Design review of a minibinder for ribosomal protein S12

A histidine on one of the target's helices marks this site on eukaryotic 40S ribosomal protein S12. Around it lie leucines, a tyrosine and several charged side chains, with a stretch of strand and loop to one side. Every structure and binding change described here comes from a computed model of each variant's interface, not from measurement.

Target sequence: MADDEETPVETAAGEGEVPVAEAAPAMDVETALKMVLKNALVHDGLARGLHECAKALDQEKGQLCVLSASCNEPAYTKLVEALCAEHGVNLMKVSDGKQLGEWAGLAKLDKEGGARKVIGCSCVVVKEWGEESDALNVLQDYFKSQK

Starting binder sequence: MGKSAKEISEEIKREIAENAEIFRSYLEAGPSDEELYALLYAHAGRAQRAILEVFYEGVDVDASELYEAEERTFLVFLLLIRARQ

Predicted complex (target, then binder):
């Protein structure tokens, strides 16, 4: 969030604290998140969209939840926040649902080989991380700094 | 034999609407919350899978519109179940 200078993201003001950009790791938090989501997707460990995410959280399988700040449905956002709190799942927000959909694999090149088609996604849940990585360590350190 | 993209899109929209009516009738009939969750997840799962299949197959439908419609329907009914608890 803090690395998006020209497009101010919705602050994490709901928690009463400014997100701390992690300065120590080789990669920023958003890049680490992208890599973690790709690893989970390849491992078949990524739930995408409210249906799959709610199911995963209810089954106590959620390891991380990612919510789009561009979601303009407050009931959606509040429900996801409540589910994460009820199940003790870390929640982070990203600025753009189309970007989240792309990271979650809801993207396809057009048959003509032209513009990429993307389904915007407001919520994903990591059920299984896949391979250990430096990116996962960056995210885990980020959550420690936020507590 | 081959359905048009418009026909496929309208069939998916109709399925979403029919599922919503079925679920609404179940809310009135009073199944247990566990049964309502199972019904909700089964109906949403089928519609969502159909949308993603046509998206990945490259059928010229507005998959984002369909996905949002299914997401909105699911949200409403999940909130209704939770309000009973």

The binder has 85 residues and meets the target with its second and third helices. Its Y41, A44 and F74 surround that histidine, target H51. Binder F55 and Y67 reach the strand and loop region around target I119, while the later turns of the third helix lie along target Y76 and L79. Each mutant is made from, and compared with, the baseline, meaning the best design so far.

With E71G, predicted affinity falls sharply. Binder E71, on the third helix, lies against target G49 and L50 and forms hydrogen bonds to the L50 backbone and to Y76. With glycine there, the model cannot place the binder reliably. The glutamate probably acts as a polar anchor, and glycine both removes it and tends to loosen a helix.

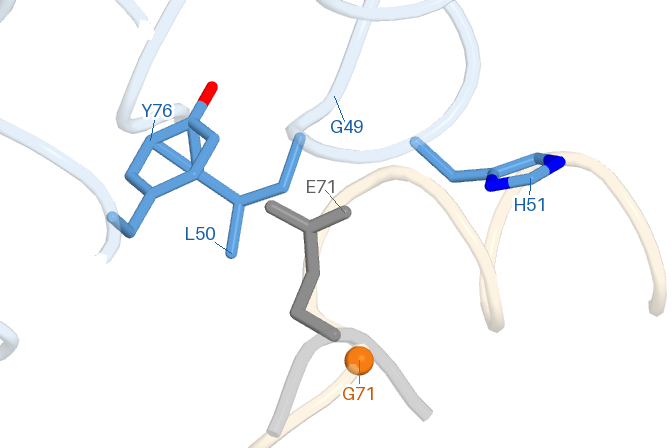
E71G beside target G49, L50, H51 and Y76, with the old side chain in gray, the new one in orange and target residues in blue. Dashes in these pictures mark polar contacts in a single prediction; some don't hold up in repeat predictions, and the text doesn't count them.

F55D is predicted to be severely damaging. Binder F55, on the second helix, rests against target L106, A107, K108, K117 and I119, and the mutant has no dependable bound arrangement. The two lysines might seem to invite an acid, but the ring probably uses their hydrocarbon stems along with the neighboring nonpolar side chains. A short, charged aspartate cannot cover such a surface.

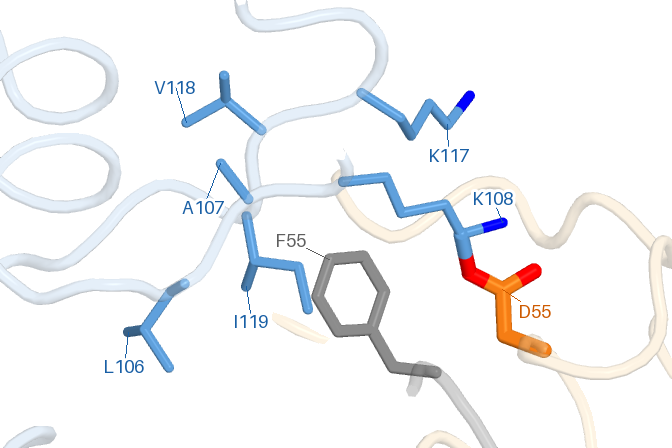
F55D with target L106, A107, K108, K117, V118 and I119.

The modelled interface deteriorates badly with Y67H+F74L. In the baseline, binder Y67 forms a hydrogen bond to the backbone of target R48 and leans on I119, while binder F74 covers target L50, H51 and A54. How the mutant docks is uncertain. Both replacements shrink aromatic side chains on the third helix and may leave gaps, but their effects cannot be separated.

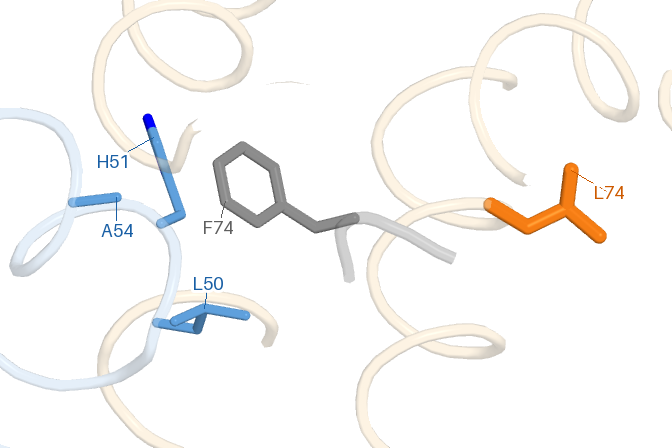
F74L, with the mutant laid onto the baseline pose, beside target L50, H51 and A54.

Q48E+L52W also brings a steep fall in predicted affinity. Binder Q48 forms a hydrogen bond to target E52, and binder L52 touches target L106. The mutant yields no trustworthy complex. A glutamate would face another acid, and tryptophan may be too bulky for the leucine's space, so either replacement could be responsible.

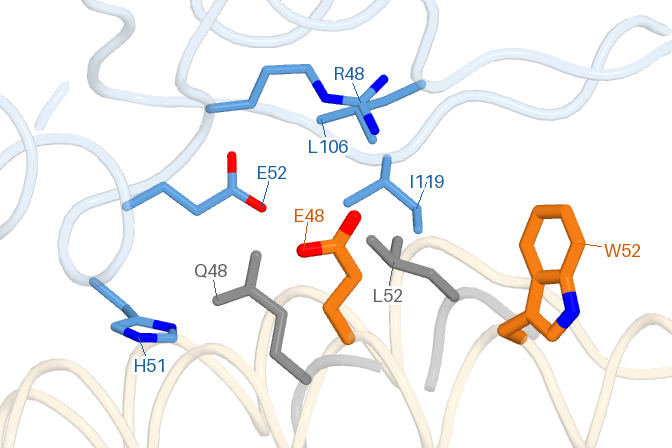
Q48E+L52W, with the mutant laid onto the baseline pose, beside target R48, H51, E52, L106 and I119.

Y67W is predicted to be advantageous. The tyrosine's hydrogen bond to the target R48 backbone disappears, but the tryptophan keeps the contact with I119 and spreads across target R48, G49 and L106. Elsewhere, binder D60 gains a salt bridge to target K117, and binder E71 settles against target Y76. A broad ring bridging these parts of the target seems to be worth more than the hydroxyl bond. W67 is carried into the baseline.

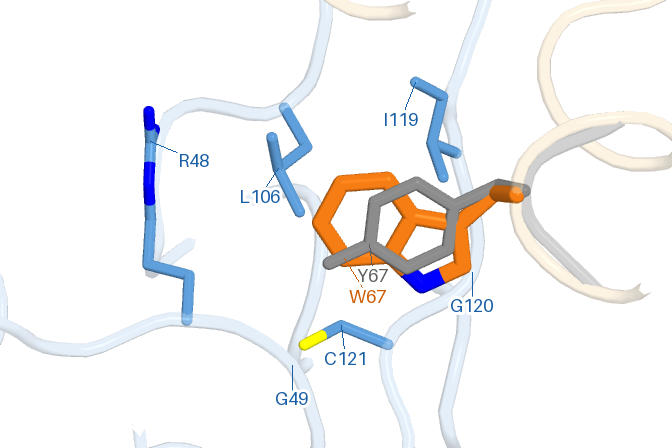
Y67W with target R48, G49, L106, I119, G120 and C121.

R82K leaves predicted affinity essentially level. Near the end of the third helix, binder R82 lies on target L79 and forms a salt bridge with target E86. Lysine keeps the L79 contact without the bridge, and binder Q48 picks up a hydrogen bond to target H51. The salt bridge therefore looks dispensable, or at least easily offset. The baseline retains arginine.

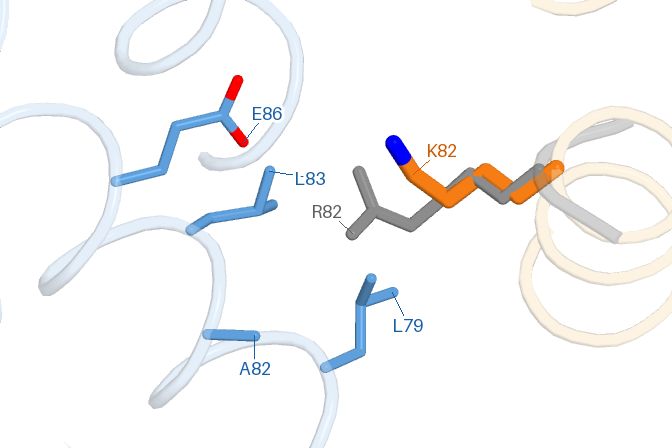
R82K with target L79, A82, L83 and E86.

With Y41K+Q48R, the modelled interface deteriorates. Binder Y41 lies across target H51, A54 and K55 and forms a hydrogen bond to D58, whereas lysine contacts only H51. At binder position 48, arginine makes a salt bridge with target E52 but gives up the glutamine's hydrogen bond to the target R48 backbone. The new charge pair does not rescue the combination. Losing the ring and placing a positive charge near target K55 is a plausible cause, though neither replacement is tested alone and neither is kept.

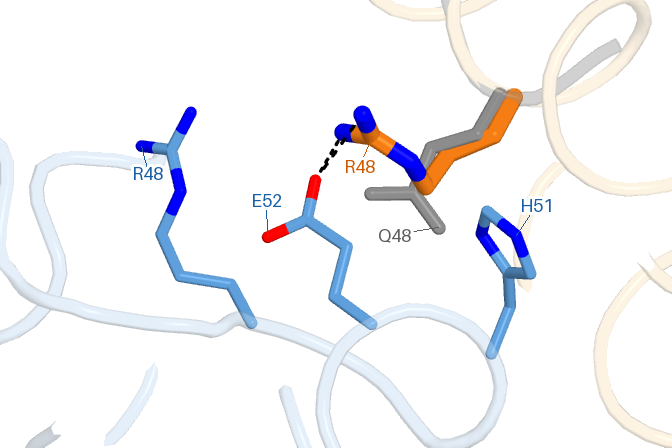
Q48R with target R48, H51 and E52.

Predicted affinity rises with L78F. Binder L78 touches only target L79, while phenylalanine also reaches target A54 and L83. The larger side chain appears to fill a nonpolar space between two target helices. That seems to outweigh the contacts lost elsewhere, between binder Y41 and target A54 and between binder E71 and target G49. F78 joins W67 in the baseline.

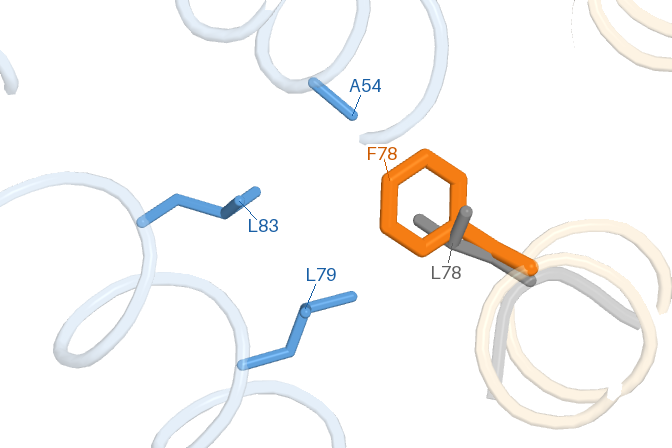
L78F with target A54, L79 and L83.

Y41H is predicted to be tolerated, with no clear gain. The tyrosine now rests on target K55 and bonds to D58. Histidine gives up that bond, but forms hydrogen bonds to both the side chain and the backbone of target H51 and lies against H51, A54 and K55. Meanwhile, binder W67 loses touch with target R48, and binder F78 with target L83. These exchanges appear to balance, suggesting that either polar ring can serve here. Y41 stays.

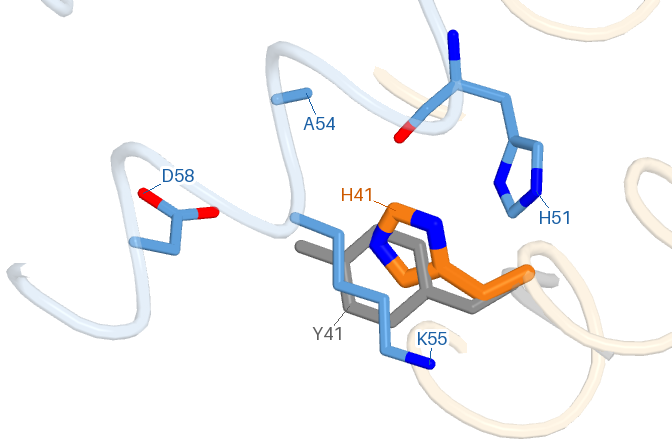
Y41H with target H51, A54, K55 and D58.

G45E makes no appreciable difference to the modelled interface. Binder G45, on the second helix, only grazes target H51. Glutamate makes firmer contact with it, and binder Y41 regains target A54, but no salt bridge forms with nearby target K55. There seems to be room for a side chain here, with little reward for this one, and the baseline keeps glycine.

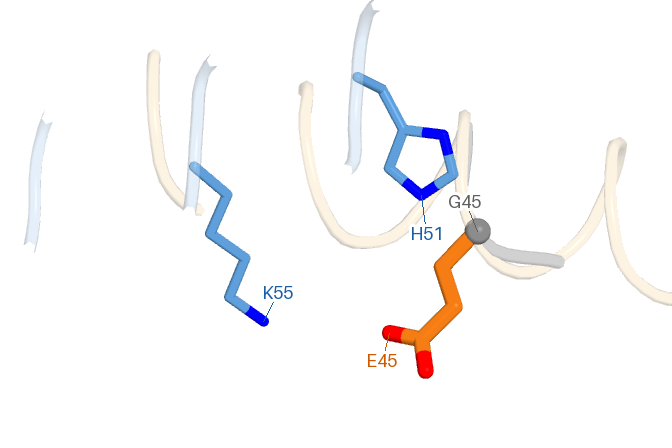
G45E with target H51 and K55.

For A69E, predicted affinity drops steeply. Binder A69, on the third helix, has no persistent contact with the target, yet the mutant cannot be docked with any certainty. The interface contacts do not explain this. A larger, charged side chain might disturb the packing of the binder's own helices, but that is conjecture.

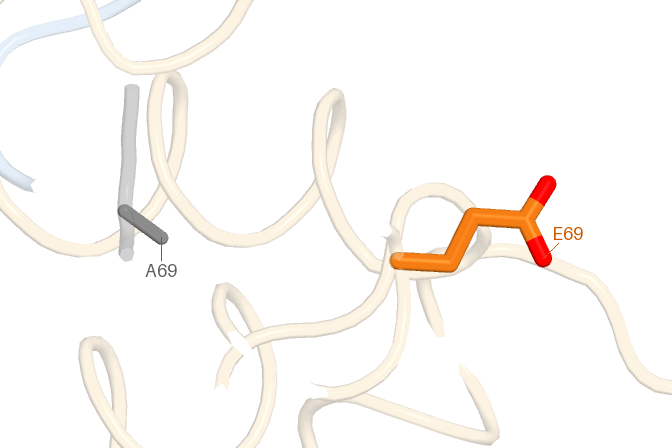
A69E, with the mutant laid onto the baseline pose and no target residue close enough to draw.

S25A is predicted to be neutral. The position is on the binder's first helix, and neither serine nor alanine makes lasting contact with the target. Little change is the natural expectation for a small replacement away from the site, and it is not carried forward.

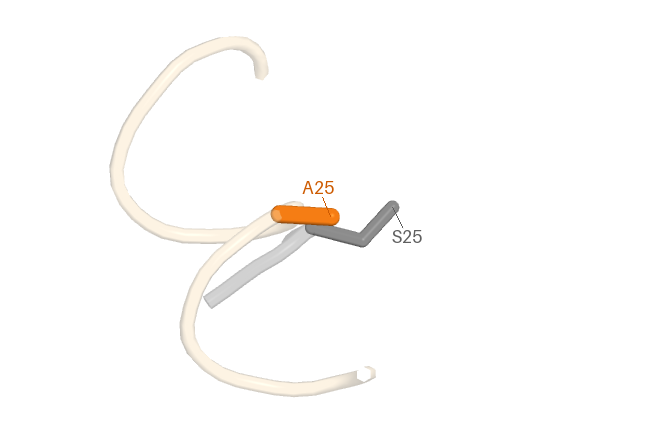
S25A, with no target residue close enough to draw.

With F78Y, predicted affinity holds steady. Tyrosine keeps the phenylalanine's contacts with target A54, L79 and L83 and adds a hydrogen bond to target D58. The bond may only repay the cost of taking a hydroxyl out of water. Since both rings do about equally well, the advantage over leucine probably comes from their size and shape. F78 remains.

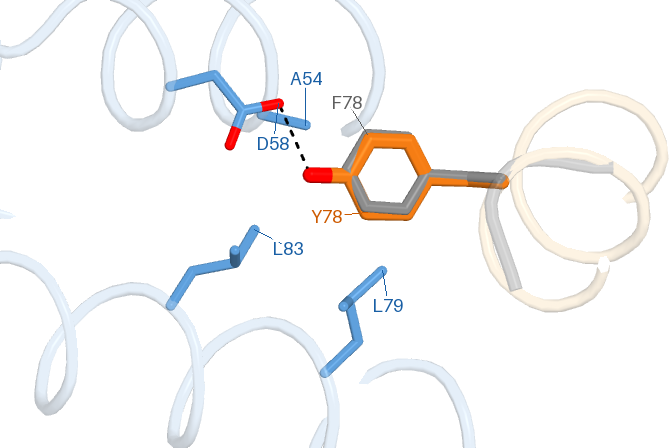
F78Y with target A54, D58, L79 and L83.

E71K is predicted to be highly damaging. The glutamate's hydrogen bonds to the target L50 backbone and Y76 vanish, along with its packing against both residues, and lysine finds no stable partner. The binder shifts on the target, and its R82 loses contact with target L79. Lysine has length but cannot accept hydrogen bonds as a carboxylate does. Taken with the glycine result, this suggests that the site needs an acceptor at this position.

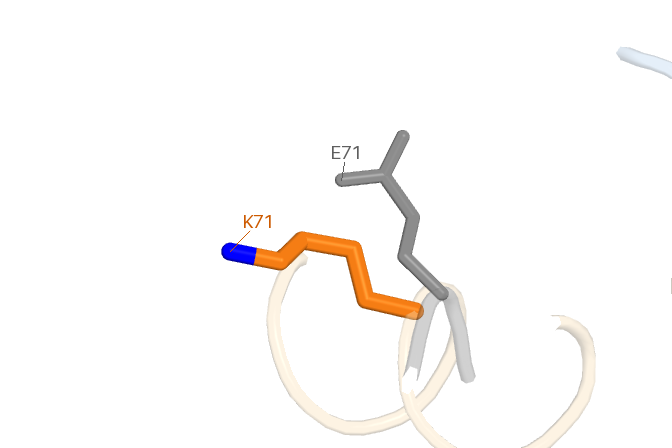
E71K, with the baseline binder laid onto the new pose and no target residue close enough to draw.

The modelled interface improves with P31L+S64T. Binder position 31, in the loop after the first helix, stays clear of the target as either proline or leucine. At binder position 64, early in the third helix, serine bonds to the backbone of target V118, whereas threonine bonds to the backbone of target G120. The relocated bond may seat this end of the helix better, but the loop replacement could also act through the binder's fold, so neither can be credited alone. Both enter the baseline.

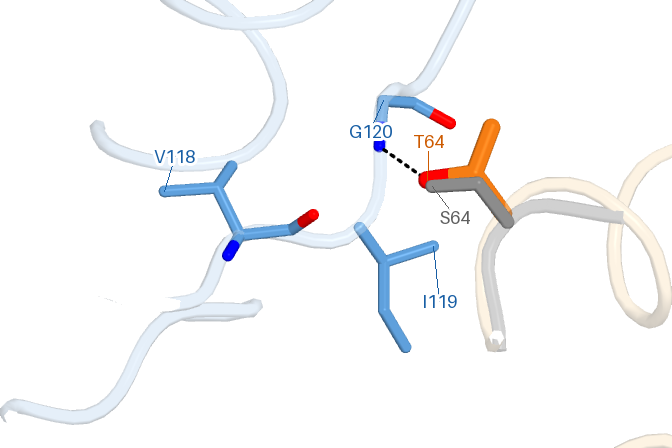
S64T with target V118, I119 and G120.

A44L lowers predicted affinity. Binder A44 fits against target H51, but the larger leucine hardly contacts it. Binder Q48 also loses its hydrogen bond and packing with H51, while binder Y41 and E70 gain hydrogen bonds to that residue. Leucine probably crowds a close fit and forces a rearrangement that the new bonds do not pay for. Alanine is retained.

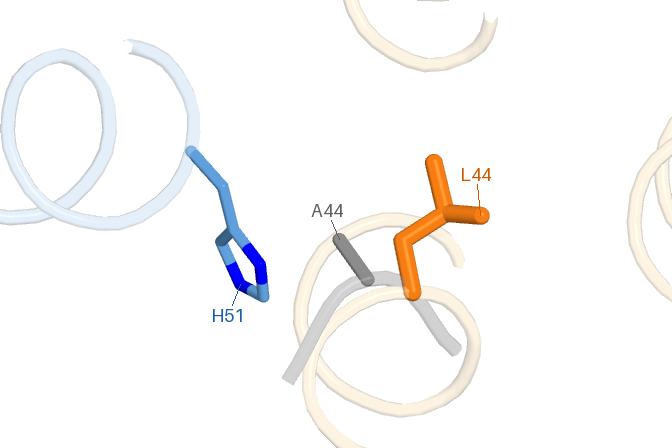
A44L with target H51.

The best design overall is P31L+S64T+Y67W+L78F. Its predicted binding is much stronger than that of the starting design, and its interface is modelled with confidence.

Final binder sequence: MGKSAKEISEEIKREIAENAEIFRSYLEAGLSDEELYALLYAHAGRAQRAILEVFYEGVDVDATELWEAEERTFLVFFLLIRARQ

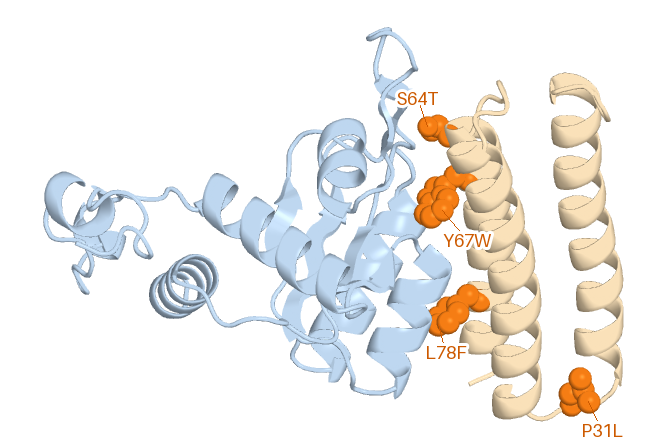
The whole final complex, with the target in pale blue, the binder in pale orange and the side chains that differ from the start as orange spheres.

For this target, the predictions favor a polar anchor with aromatic side chains on either side. The anchor is binder E71, accepting hydrogen bonds from the target L50 backbone and Y76. On one side, binder F55 covers the target patch around L106, K108 and I119, and binder W67 spans target R48, G49, L106 and I119. On the other, phenylalanine or tyrosine at binder position 78 reaches target A54, L79 and L83. Around target H51, the models favor a small residue at binder position 44 and accept tyrosine or histidine at 41. Binder F74, Q48 and T64 are reasonable to keep, although their replacements are only ever tested in pairs.

The predictions argue against removing or reversing the charge at binder position 71, putting aspartate at 55, adding bulk at 44, or placing glutamate at 69 even though that position lies off the interface. An extra hydrogen bond or salt bridge is no guarantee of better predicted affinity. The clearest modelled gains come from larger rings where the target has nonpolar surface left to cover.